The target is a bacterial XRE family transcriptional regulator.

Target sequence: MKEELWLEKYVSQFKDDVEFITEELIIELTEKIVSRMEEINLSRAELAKRLGVSKAFVTKVLNGNPNLTLKTIVSISKALDCKVDIDLCPSGYETRKFYIKKQKSFEKDYFKKDFISEISEEVDASAA

Starting binder: MPENMTPKEVQQEVAKQHRKNGEWLKENKPEEFERIANSKLGLAEALLEILKIIREAEEEEEQ

Nothing here is measured in a lab: every structure and outcome is a computational prediction.

## Trial 1: Positions 13 and 40

The replacements p.Glu13Pro + p.Lys40Met bring a large predicted loss. In the starting binder, Glu13 on helix 1 rests against the target's Trp6 and Leu7, while the loop residue Lys40 touches target Glu94. The variant has no reliable pose. Proline may disrupt the helix, though either replacement could be responsible.

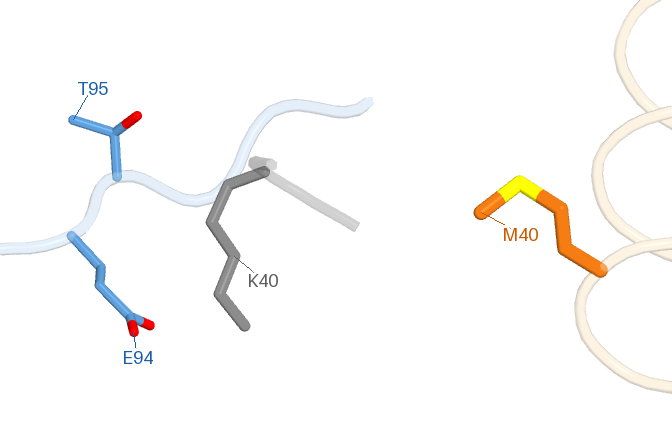
The p.Lys40Met replacement, overlaid on the earlier pose near target Glu94 and Thr95, with the old side chain gray, the new one orange and target residues blue. Throughout, dashed lines are the polar contacts of just the one model drawn; the text goes by what most predictions agree on, which may be fewer bonds.

## Trial 2: Positions 12 and 43

With p.Gln12Met + p.Leu43Ile, predicted affinity is essentially unchanged, and the starting design stays the incumbent. Binder position 12 only grazes the target either way. On helix 3, Ile43 keeps leucine's packing against target Glu24 and Ile27 and its backbone hydrogen bond to Glu24. It lets go of Glu28, a contact that appears dispensable here.

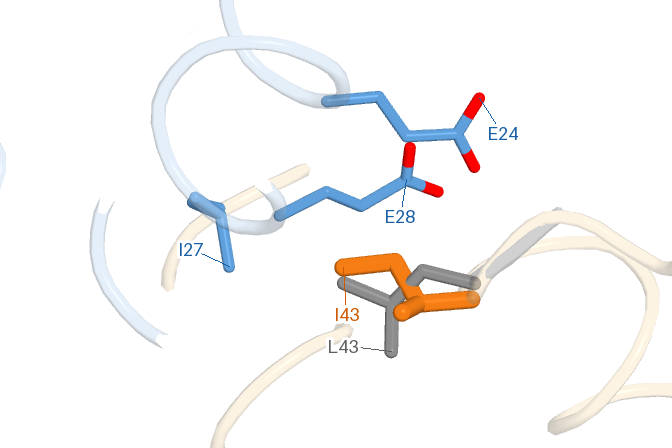
The p.Leu43Ile replacement beside target Glu24, Ile27 and Glu28.

## Trial 3: Positions 5 and 15

The pair p.Met5Lys + p.Ala15Ser is predicted to destabilize the complex. The binder's Met5, in the opening loop, lies against target Trp6 and Tyr10 and hydrogen-bonds to Tyr10 through its backbone. Lysine retains only the Tyr10 packing, while binder Ser15 touches target Ile27 as alanine does. A charged side chain probably suits these aromatic rings poorly.

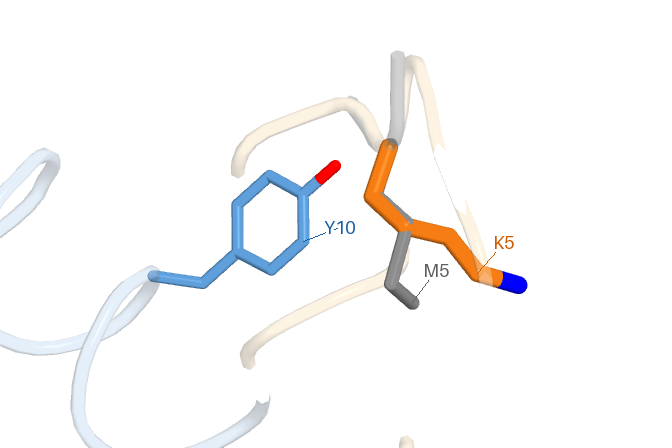
The p.Met5Lys replacement beside target Tyr10.

## Trial 4: Positions 48 and 51

The variant p.Leu48Lys + p.Leu51Ala is inferior by the score. These helix 3 leucines pack against target Glu8 and Glu4, respectively. Lys48 finds no lasting partner despite the nearby acid, and Ala51 hardly reaches Glu4. Lost nonpolar bulk is a plausible cause.

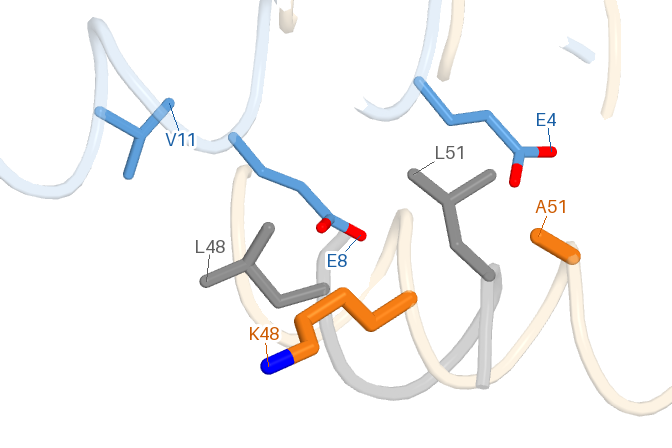
The p.Leu48Lys and p.Leu51Ala replacements near target Glu4, Glu8 and Val11.

## Trial 5: Positions 7 and 13

For p.Pro7Ser + p.Glu13Arg, the predicted effect is strongly negative. The binder's Pro7, early in helix 1, nestles among target Phe14, Asp17, Glu19 and Phe20. Serine offers less nonpolar surface, and arginine reverses the charge facing target Trp6 and Leu7. With no dependable pose, the two effects cannot be separated.

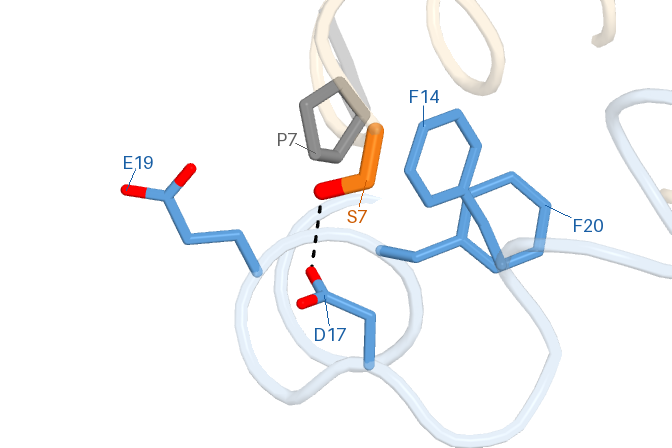
The p.Pro7Ser replacement with target Phe14, Asp17, Glu19 and Phe20.

## Trial 6: Positions 3 and 8

Predicted affinity is far lower with p.Glu3Ile + p.Lys8Asp. In the incumbent, the loop residue Glu3 only brushes target Tyr10, while Lys8 on helix 1 lies against target Glu23. Aspartate would put one acid beside another, so repulsion is a reasonable guess, but the variant's placement is too uncertain to confirm it.

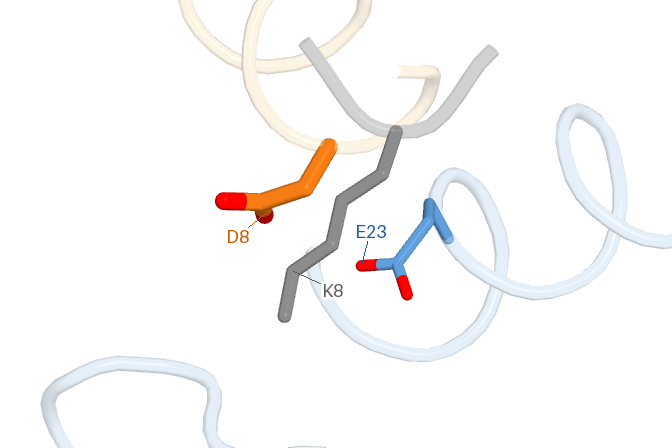
The p.Lys8Asp replacement near target Glu23.

## Trial 7: Positions 5 and 40

The combination p.Met5Leu + p.Lys40Gly gives a predicted gain and becomes the incumbent. Binder Leu5 preserves methionine's packing on target Trp6 and Tyr10, along with the backbone hydrogen bond. Gly40 gives up target Glu94 and just skims Thr95. Leucine may fit the rings more snugly, or glycine may relax its loop, but the contacts do not settle it.

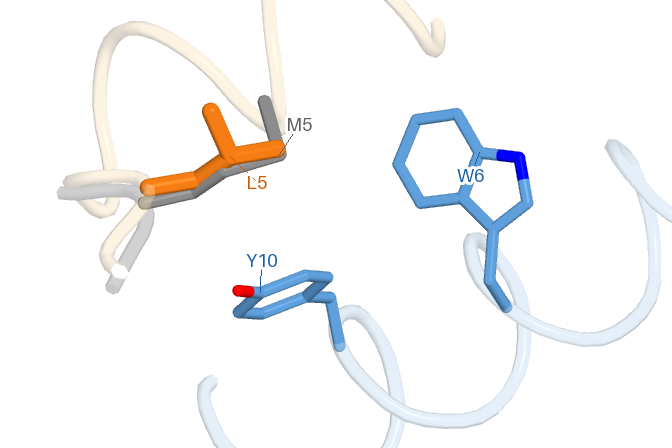
The p.Met5Leu replacement beside target Trp6 and Tyr10.

## Trial 8: Positions 14 and 47

The pair p.Val14Ala + p.Leu47Val is far inferior by the score. On helix 1, binder Val14 packs against target Leu7, a contact alanine cannot hold. Position 47 on helix 3 stays marginal. Binder Glu13 and Gln17 also lose Leu7, suggesting that the smaller side chains loosen a hydrophobic cluster. New polar contacts to target Glu3 and Glu4 do not compensate.

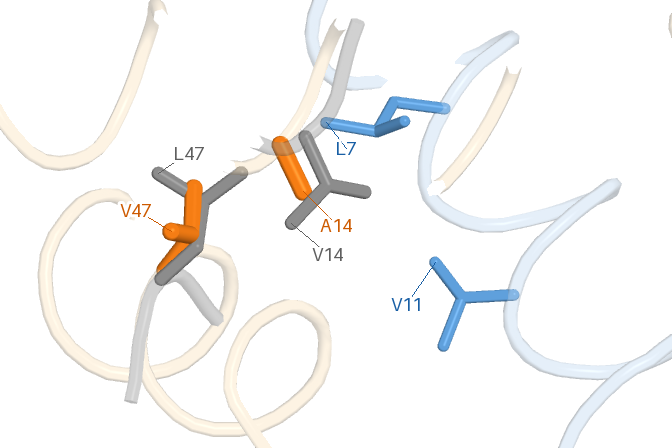
The p.Val14Ala and p.Leu47Val replacements near target Leu7 and Val11.

## Trial 9: Positions 43 and 44

Together, p.Leu43Tyr + p.Ala44Lys lower the predicted affinity. Binder Tyr43 loses target Ile27 and the backbone hydrogen bonds to Glu24 and Glu28. Ala44 sits against target Phe20 and also bonds to Glu24 through its backbone, whereas Lys44 touches Val11 instead. The binder shifts and its opening loop loses contacts, as though the larger residues crowd this end of helix 3.

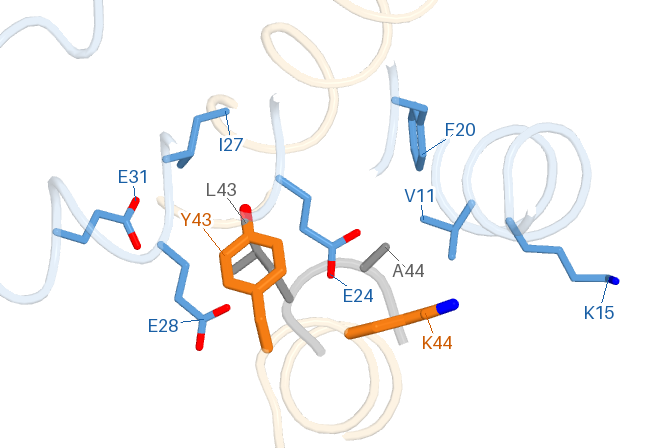
The p.Leu43Tyr and p.Ala44Lys replacements among target Val11, Phe20, Glu24, Ile27 and Glu28.

## Trial 10: Positions 17 and 34

The predicted effect of p.Gln17His + p.Glu34Arg is neutral, so the incumbent stands. Binder His17 keeps glutamine's contact with target Leu7 and adds one with Glu4, without evident benefit. Position 34, on helix 2, stays clear of the target with either charge.

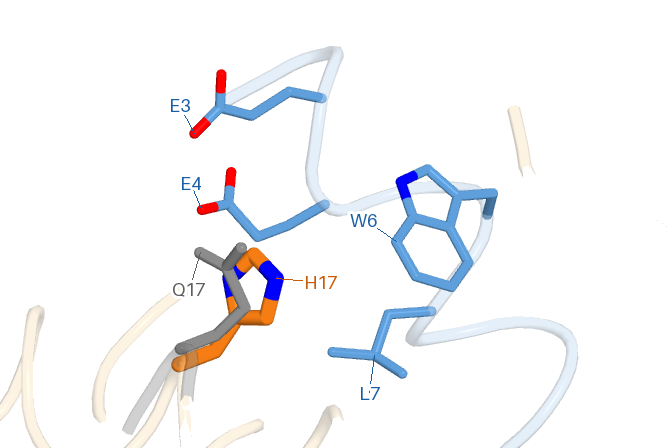
The p.Gln17His replacement near target Glu4 and Leu7.

## Trial 11: Positions 7 and 11

A large predicted loss follows p.Pro7Ser + p.Gln11Asp. The incumbent's Gln11, on helix 1, lies across target Phe20, Glu23 and Glu24 and hydrogen-bonds to the Phe20 backbone. Aspartate would bring negative charge to that acidic patch. Both variants carrying Ser7 lack a credible pose, though neither tests it alone.

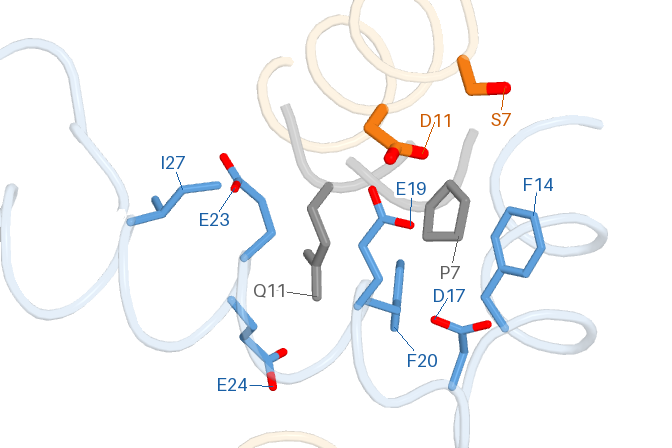
The p.Gln11Asp and p.Pro7Ser replacements, overlaid on the earlier pose near target Phe14, Phe20, Glu23 and Glu24.

## Trial 12: Positions 3 and 11

The predicted effect of p.Glu3Val + p.Gln11Glu is negative. Binder position 3 remains on the fringe of target Tyr10. Glu11 packs much as glutamine does, but loses the hydrogen bond and places its charge near target Glu24. Repulsion would fit both this result and the one with aspartate.

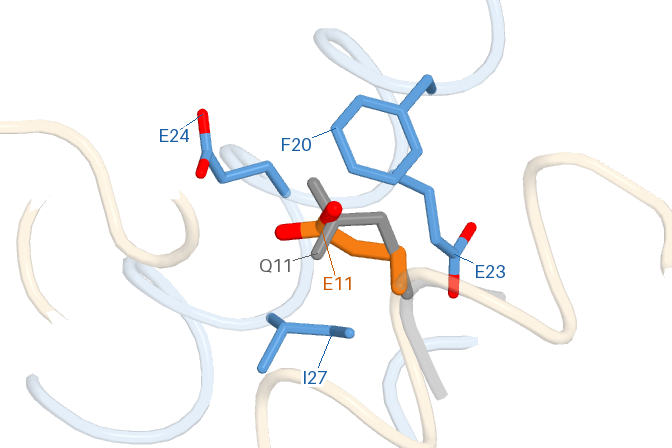
The p.Gln11Glu replacement with target Phe20, Glu23, Glu24 and Ile27.

## Trial 13: Positions 7 and 10

The variant p.Pro7Arg + p.Val10Ile is predicted to destabilize the complex. Binder Arg7 keeps proline's neighbors and adds a salt bridge to target Asp17. Ile10, like valine, packs from helix 1 against target Tyr10, Phe14 and Phe20. However, binder Asn4 and Leu5 lose their hold on Tyr10, perhaps because the changed side chains displace the opening loop.

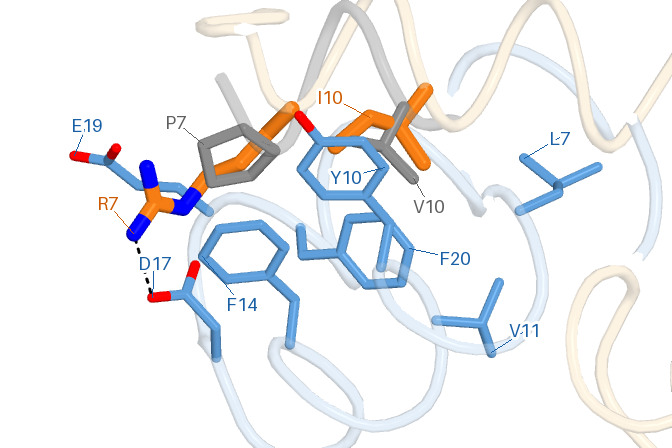
The p.Pro7Arg and p.Val10Ile replacements among target Tyr10, Phe14, Asp17 and Phe20.

## Trial 14: Positions 5 and 8

With p.Leu5Gln + p.Lys8Arg, predicted affinity falls steeply. Binder Arg8 gains a salt bridge to target Glu23 and a hydrogen bond to the Gly64 backbone. Gln5, however, leaves target Trp6 and scarcely meets Tyr10. The pose moves, pulling binder Pro7 off target Phe14 and Asp17. As with lysine, a polar residue at position 5 seems a poor match.

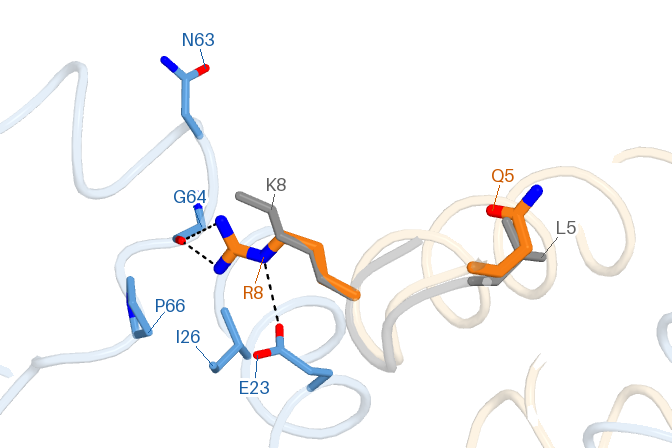
The p.Lys8Arg and p.Leu5Gln replacements, with target Glu23, Ile26 and Gly64.

## Trial 15: Positions 34 and 44

The pair p.Glu34Met + p.Ala44Glu is predicted to destabilize the complex severely. Binder position 34 still has no stable contact. Glu44 touches target Val11 and Phe20, but loses the backbone hydrogen bond to Glu24 and brings a like charge close to it. Since the Lys44 variant also suffers, size may matter as well as charge.

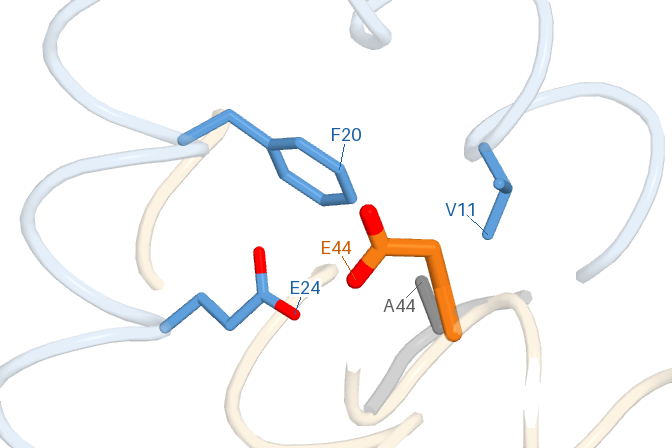
The p.Ala44Glu replacement among target Val11, Phe20 and Glu24.

## Trial 16: Positions 1 and 11

The variant p.Met1Pro + p.Gln11Met is superior by the score and becomes the incumbent. At the binder's tip, Pro1 keeps methionine's contact with target Trp6. Met11 packs on target Phe20, Glu23 and Glu24 without glutamine's hydrogen bond, so that bond appears optional. An uncharged, flexible side chain may suit the ring without repelling the acids, though proline could share the credit.

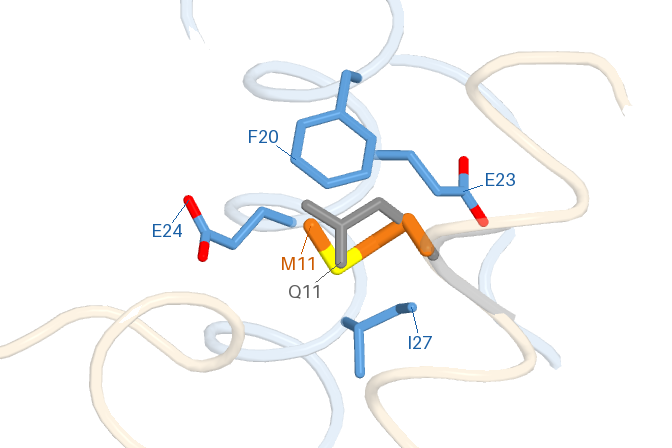
The p.Gln11Met replacement with target Phe20, Glu23, Glu24 and Ile27.

## What the predictions favor

The best design carries p.Met1Pro + p.Met5Leu + p.Gln11Met + p.Lys40Gly. It has a confidently modelled interface and far higher predicted affinity than the start.

Final binder: PPENLTPKEVMQEVAKQHRKNGEWLKENKPEEFERIANSGLGLAEALLEILKIIREAEEEEEQ

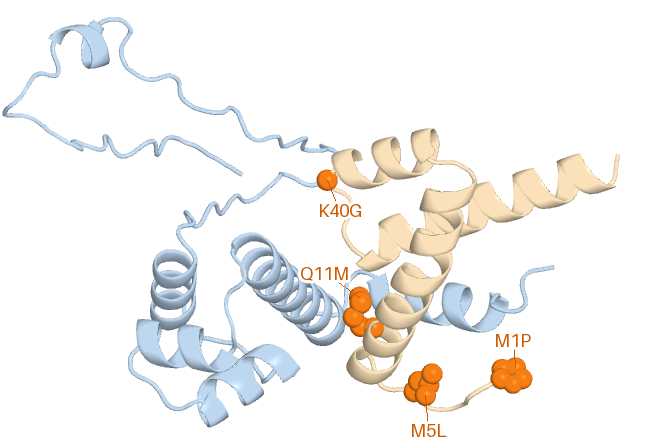
The final complex, with the target pale blue, the binder pale orange and side chains that differ from the start as orange spheres.

Because replacements come in pairs, each single-position preference is an inference. The predictions favor nonpolar cover for the target's hydrophobic residues: binder Leu5 against Trp6 and Tyr10, Pro7 and Val10 against Phe14 and Phe20, Met11 against Phe20, and Val14 against Leu7. On helix 3, they favor leucine or isoleucine at 43 and a small alanine at 44, with their backbone bonded to target Glu24, and leucines at 48 and 51. Binder Arg19 and Arg55 add salt bridges to target Glu31 and Glu8, though neither is tested.

The predictions disfavor acids at binder positions 8, 11 and 44, near target Glu23 and Glu24. They also argue against polar residues at 5, bulk at 44, smaller side chains around target Leu7, and replacing binder Pro7 or Glu13. Although this target surface is acidic, new salt bridges do not make up for lost hydrophobic packing in these models.